User: The target is a GCN5-related N-acetyltransferase from Kangiellaceae: MISLRWRSWNGLSKKELYDLLQLRLAVFCVEQNCPYQDLDGLDKEAMHLLAYEDGKLVGYLRLFESLEHYHGLAAIGRVCTEGSARKKGLAREMMQLALSYSDEHFAKNIKISAQEYLEDFYSSLDFVTVTEPYLEDGIPHIGMIRQYEDNDA

The starting nanobody, numbered sequentially, is: QVQLVESGGGLVQPGGSLRLSCAASGFTISDAYMTWVRQAPGKGPEWIADISRRGKINRDDSTKGRFTISRDNAKNTLYLQMTSLKPEDTALYYCTAIFPPRRNPLEYTLYRGPGTQVTVSS

In silico complex, binder last:
Amino acid sequence: MISLRWRSWNGLSKKELYDLLQLRLAVFCVEQNCPYQDLDGLDKEAMHLLAYEDGKLVGYLRLFESLEHYHGLAAIGRVCTEGSARKKGLAREMMQLALSYSDEHFAKNIKISAQEYLEDFYSSLDFVTVTEPYLEDGIPHIGMIRQYEDNDA
Amino acid sequence: QVQLVESGGGLVQPGGSLRLSCAASGFTISDAYMTWVRQAPGKGPEWIADISRRGKINRDDSTKGRFTISRDNAKNTLYLQMTSLKPEDTALYYCTAIFPPRRNPLEYTLYRGPGTQVTVSS
Repeated sequence: MISLRWRSWNGLSKKELYDLLQLRLAVFCVEQNCPYQDLDGLDKEAMHLLAYEDGKLVGYLRLFESLEHYHGLAAIGRVCTEGSARKKGLAREMMQLALSYSDEHFAKNIKISAQEYLEDFYSSLDFVTVTEPYLEDGIPHIGMIRQYEDNDA
Repeated sequence: QVQLVESGGGLVQPGGSLRLSCAASGFTISDAYMTWVRQAPGKGPEWIADISRRGKINRDDSTKGRFTISRDNAKNTLYLQMTSLKPEDTALYYCTAIFPPRRNPLEYTLYRGPGTQVTVSS
């Protein structure tokens, strides 16, 4: 049974904060063999989605209502799952919750910097590639945008 | 007690059709984000289609013309209509549901059914 929860910065417990940083370090630095400063000063401005299975954090992303270096667009980053949970479709479920949350609360377009090999995954979530590939910490990335559609019209 | 129970799988010839059902109990399916997923032996899970609480549908492009997700709120049941089945569609098909508990609208539980086997003989 996987339980997912939203937390603001001030709503994170010490355990939740430690768990999410530990998962990010394991996935983005250790597994990818990519030393970089993961703590970029932006976590205080995000909503955090945490996915737990049997008391273990197995998935995470952060969601911004407005990100300055994306010119005020909503943004999603640090999308990651623990290795044992990756074959269970958890990343897609987490993304759908984040998109729904953003549509309901922010009503804005969303930008991501996605690893290039995941282009088809994010395209299936209505993201469209808007940049040429670029290197981020030595790993190929693409910028993608998902358009907000107001269905009240 | 939340439960998801899939049915409608079985052995079918190439080109055939099946309608899968996912009967939900313990919650109202229109309050949930519902998904169909399949998993072939030795492969990772493959998303097929989902339907939001408001009824928005997303479908995988590779099966878009052959597979249709729907729900019947009166029967509290999610469906996957499959046509023009191919041997490559052989897999365990299961549904998932995400909905918030009543006491905390910021917390969600992901539920998964046990699945129903679809085998397309070649």

Reply: Every structure and binding outcome here is predicted, not measured.

User: What's the binding verdict on Y to L at position 33 in CDR1, with L to I at position 106 and L to F at position 110 in CDR3?

Reply: The starting binder has no reliable placement, so its contacts are unknown. Unfavorable: weaker predicted binding. The variant also lacks one, leaving the loss unexplained.

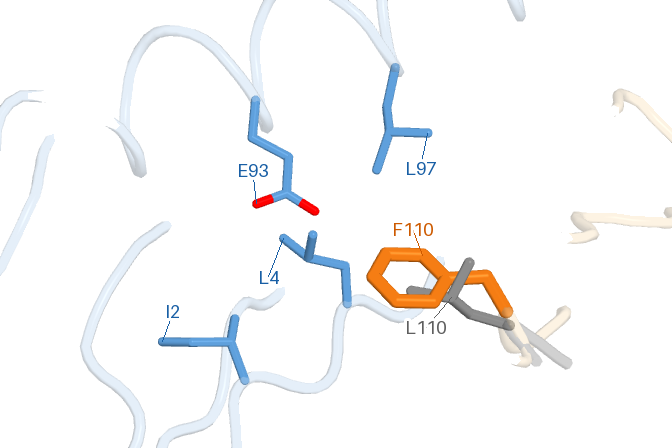
L to F at position 110, old binder overlaid on the new pose: old side chain gray, new orange, target I2, L4, E93 and L97 blue. Each close-up shows one of several predicted models, with close polar atoms joined by dashes; the description keeps to bonds found in a majority of the models.

User: What happens to affinity with Y to R at position 108 in CDR3?

Reply: Y108 has no known partners. Predicted affinity falls. The arginine's placement is too uncertain to suggest why.

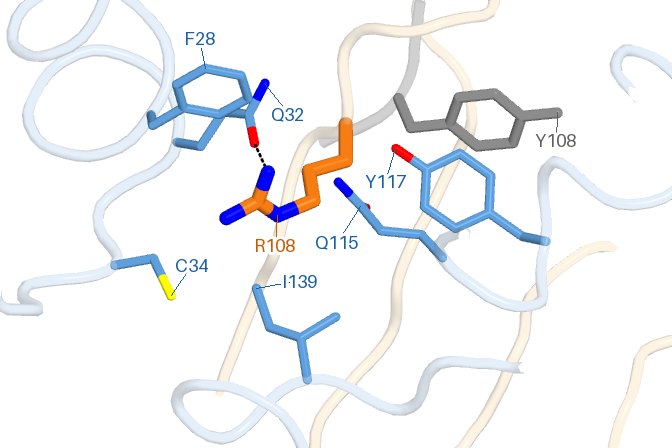
Y to R at position 108, old binder overlaid on the new pose, with target F28, Q32 and Y117.

User: Up, down or flat for R to Y at position 53 and R to K at position 54 in CDR2, plus T to P at position 109 in CDR3?

Reply: Their original contacts are unknown. Down, as modelled. Neither design docks convincingly, and the start remains the running best.

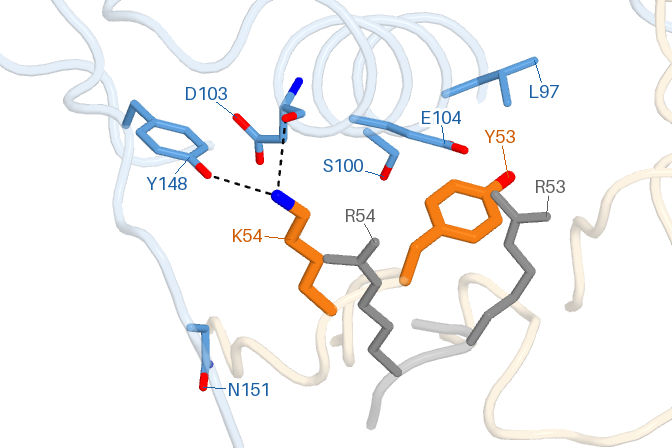
R to Y at position 53 and R to K at position 54, with target S100, D103 and E104.

User: What's the verdict on K to R at position 56 in CDR2?

Reply: K56 has no dependable contacts. Favorable: much stronger predicted binding, making this the running best. R56 packs against target D126, R146 and E149, forms salt bridges with both acids, and hydrogen-bonds to the target's Q147 backbone. Its broad guanidinium probably joins more partners than lysine can, outweighing the like charge of R146.

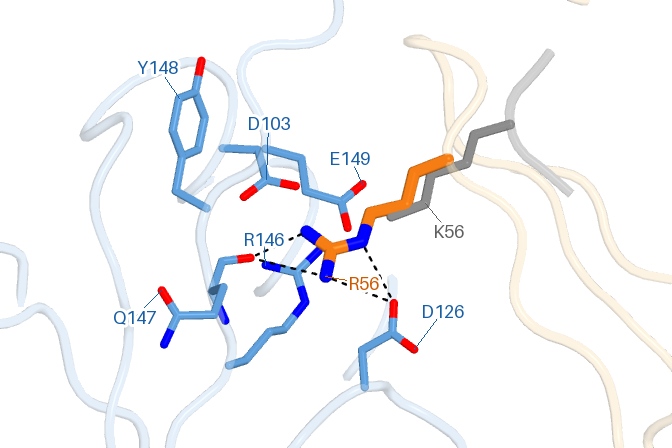
K to R at position 56, with target D126, R146, Q147 and E149.

User: How does affinity respond to G to E at position 55 and I to Y at position 57 in CDR2, plus L to E at position 106?

Reply: G55 and I57 graze target N151 and D126 respectively, while L106 packs against target W6 and bonds to its backbone. Computed affinity falls sharply. E55 and Y57 find no lasting partners, and E106 keeps only the backbone bond. Lost packing may contribute, but no mutation is isolated.

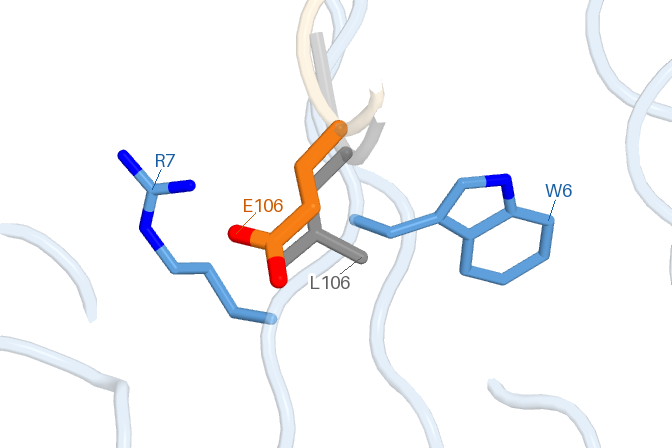
L to E at position 106, with target W6 and R7.

User: Up, down or flat for G to S at position 55, R to N at position 56 and T to D at position 109?

Reply: G55 brushes target N151, R56 holds its salt bridges, and T109 rests against target M1. Far down, in the prediction. S55 makes no stable contact and N56 only grazes target E149. D109 hydrogen-bonds to target S3, but binder E107 loses its bridge to target R5. Losing arginine's network is plausibly one cause.

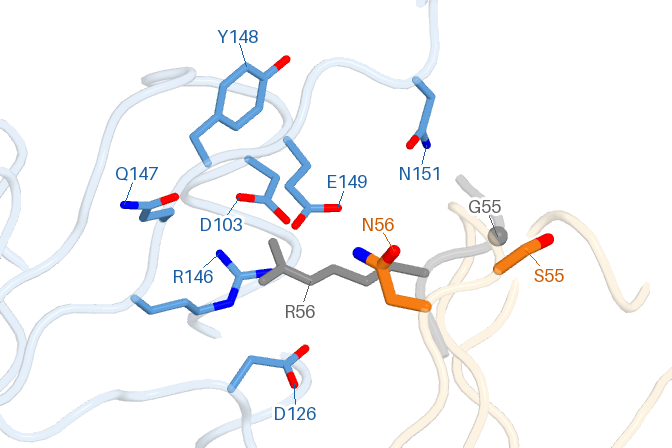
G to S at position 55 and R to N at position 56, with target D126, E149 and N151.

User: What's the verdict on R to A at position 53, R to K at position 56 and, in CDR3, I to V at position 98?

Reply: R53 pairs with target E104, R56 with target D126 and E149, and I98 lies against target E93 and L97. Unfavorable: much weaker predicted binding. Reliable docking disappears, consistent with the earlier K56 designs, though the other mutations may contribute.

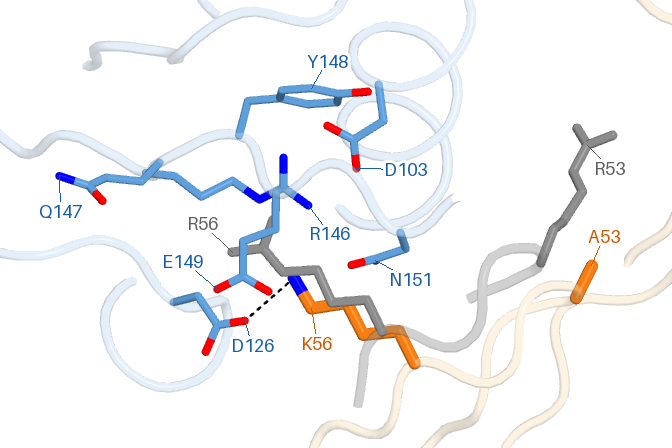
R to A at position 53 and R to K at position 56, with target D103, D126 and E149.

User: What happens to affinity with I to V at position 98 alone?

Reply: I98 meets E93 and L97 on a target helix. Predicted affinity holds steady, and I98 stays. The shorter valine keeps the L97 contact, which may suffice. Elsewhere, binder N58 gains hydrogen bonds to target Q96 and D126, while binder D50 loses packing against Q96.

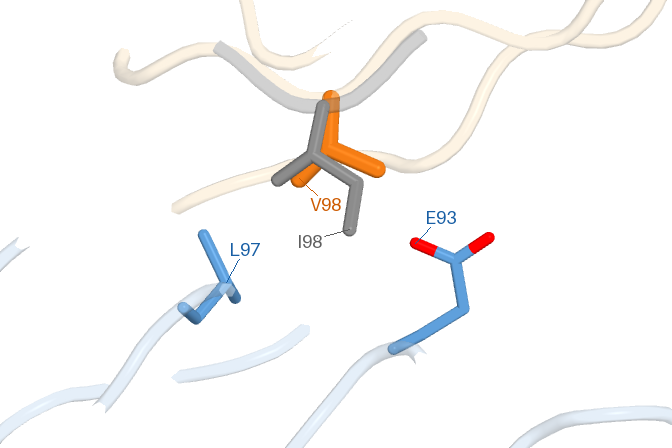
I to V at position 98, with target E93 and L97.

User: Up, down or flat for E to V at position 107 in CDR3?

Reply: E107 forms salt bridges with R5 and R7 on a target strand. Down, as computed. Valine still packs against R5 but cannot pair with either charge. That may matter in this design, as may lost contacts from binder P45 to target K87 and binder T96 to target E93.

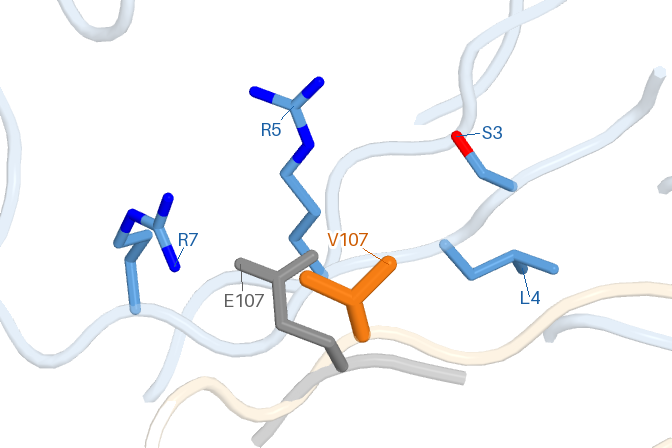
E to V at position 107, with target R5 and R7.

User: What's the verdict on R to Y at position 56?

Reply: R56 links target D126, E149 and the Q147 backbone. Unfavorable: far weaker expected binding. The binder has no trustworthy placement, presumably because a neutral ring cannot replace arginine among these acids.

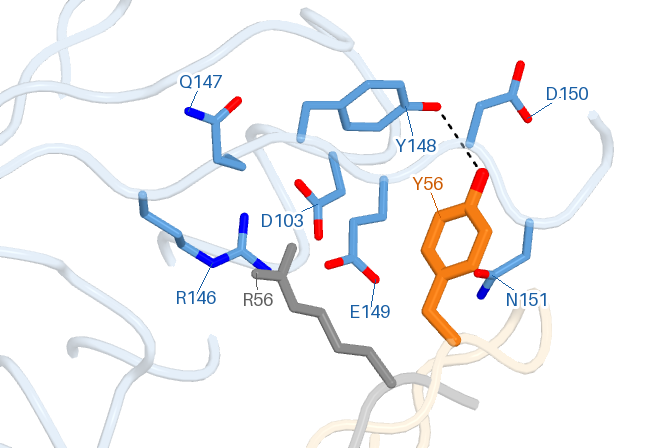
R to Y at position 56, with target R146, Q147 and E149.

User: What happens to affinity with R to Y at position 53 alone?

Reply: R53 forms a salt bridge with target E104. Modelled affinity falls steeply. Tyrosine packs against target S100 instead, while binder D50 loses packing with target Q96 and binder E107 its bridge to target R5. The bulky ring may shift the wider interface.

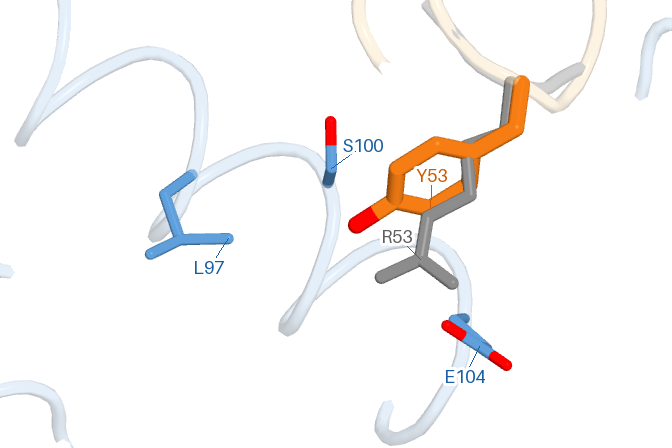
R to Y at position 53, with target L97, S100 and E104.

User: Up, down or flat for T to Y at position 109?

Reply: T109 touches target M1. Up, by prediction, and this becomes the running best. Y109 packs against both M1 and S3 of the target. Covering more of that strand probably outweighs the lost bridge from binder E107 to target R7.

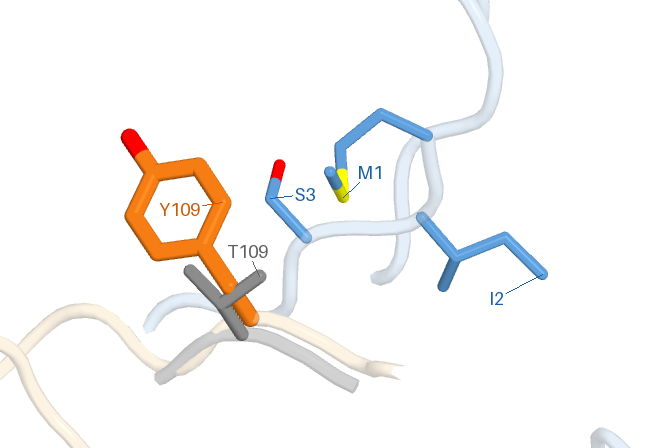
T to Y at position 109, with target M1, I2 and S3.

User: What's the verdict on Y to L at position 108?

Reply: Y108 pairs backbones with target L4 and packs against target W6 and L97. Unfavorable: weaker predicted binding. Leucine keeps only the backbone bond, suggesting that the ring is what spans the target's strand and helix.

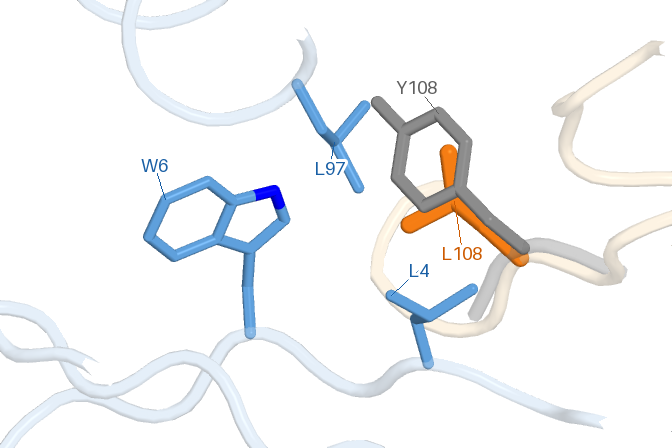
Y to L at position 108, with target L4, W6 and L97.

User: What happens to affinity with R to H at position 54?

Reply: R54 lies against target E104 and hydrogen-bonds to target Y148 and the D103 backbone. Computed affinity falls. Histidine merely brushes target D152, probably lacking the reach for those partners, and binder R56 loses a salt bridge to target D103.

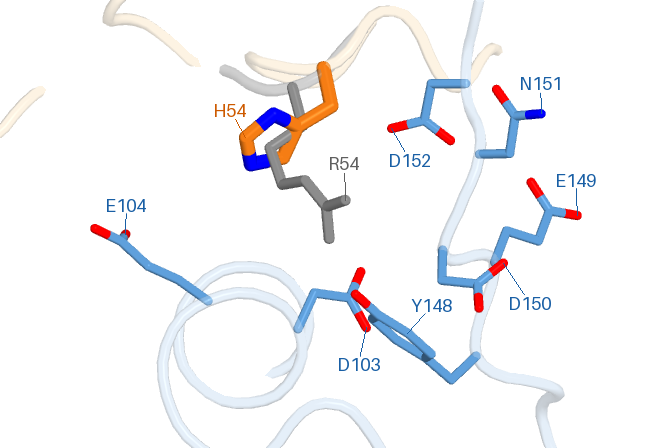
R to H at position 54, with target D103, E104, Y148 and D152.

User: Up, down or flat for Y to I at position 33 with, in CDR2, S to D at position 52 and N to T at position 58?

Reply: Y33 packs against target Q96, L97 and S100, S52 grazes target S100, and N58 rests on target L125. Far up, as predicted, giving a new running best. I33 keeps the same partners, D52 sits near like-charged target D103, and T58 skims target S124 to D126. These contacts hardly explain the gain. It may come from binder R54 settling against target Y148 and gaining hydrogen bonds with target E149 and N151, but no single mutation earns the credit.

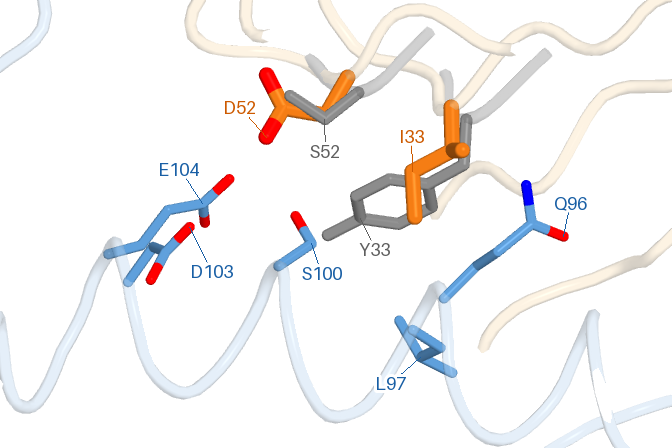
Y to I at position 33 and S to D at position 52, with target Q96, L97, S100 and D103.

User: What's the verdict on R to T at position 53 with, in CDR3, R to G at position 103 and E to V at position 107?

Reply: R53 pairs with target E104 and E107 with target R5 and R7, while binder R103 has no consistent partner. Indifferent: no real predicted change, so the running best stands. T53 grazes target S100, G103 stays free, and V107 packs against target R5. The salt bridges seem dispensable in this combination, although V107 alone hurts an earlier design. The contacts don't explain the difference.

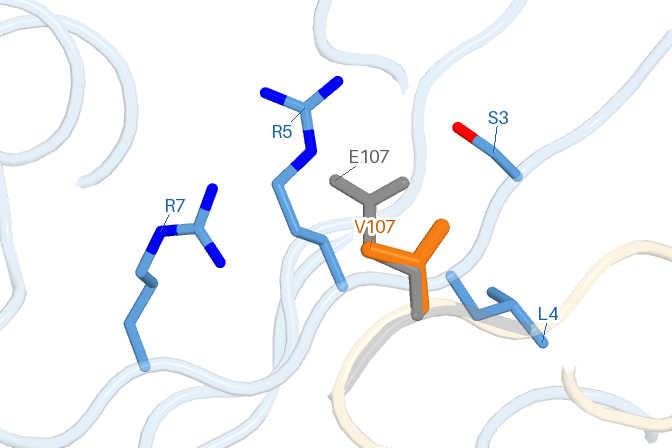
E to V at position 107, with target R5 and R7.

User: Which design is best overall?

Reply: It carries K to R at position 56, T to Y at position 109, Y to I at position 33, S to D at position 52 and N to T at position 58. Its predicted binding is far stronger than the start's: QVQLVESGGGLVQPGGSLRLSCAASGFTISDAIMTWVRQAPGKGPEWIADIDRRGRITRDDSTKGRFTISRDNAKNTLYLQMTSLKPEDTALYYCTAIFPPRRNPLEYYLYRGPGTQVTVSS

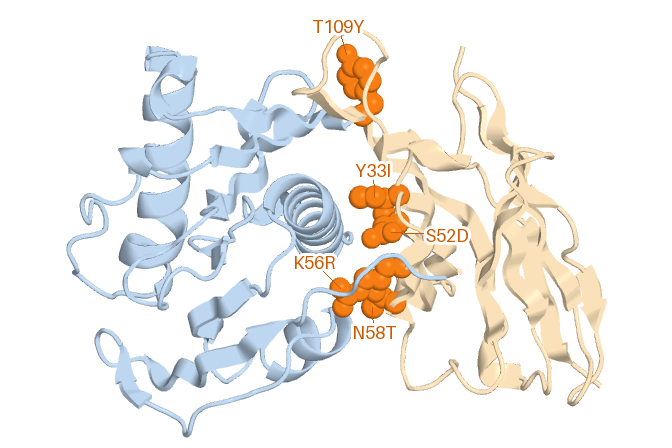
The final complex, target pale blue and binder pale orange, with side chains differing from the start as orange spheres.

User: What does this target want from a binder?

Reply: The predictions favor long, positive side chains in CDR2: above all R56, among target D103, D126 and E149, and also R54, beside target E104 and Y148. They favor CDR3 pairing with the target's first strand through the backbones of L106, Y108 and L110, with aromatic side chains at 108 and 109. Hydrophobic I33 and I98 cover the target helix around L97, with valine tolerated at 98, while framework P45 and W47 add packing.

They argue against lysine or tyrosine at binder position 56, histidine at 54, tyrosine at 53 and leucine at 108. The salt bridges of binder R53 and E107 are reasonable to keep, but their predicted value appears to depend on the surrounding sequence.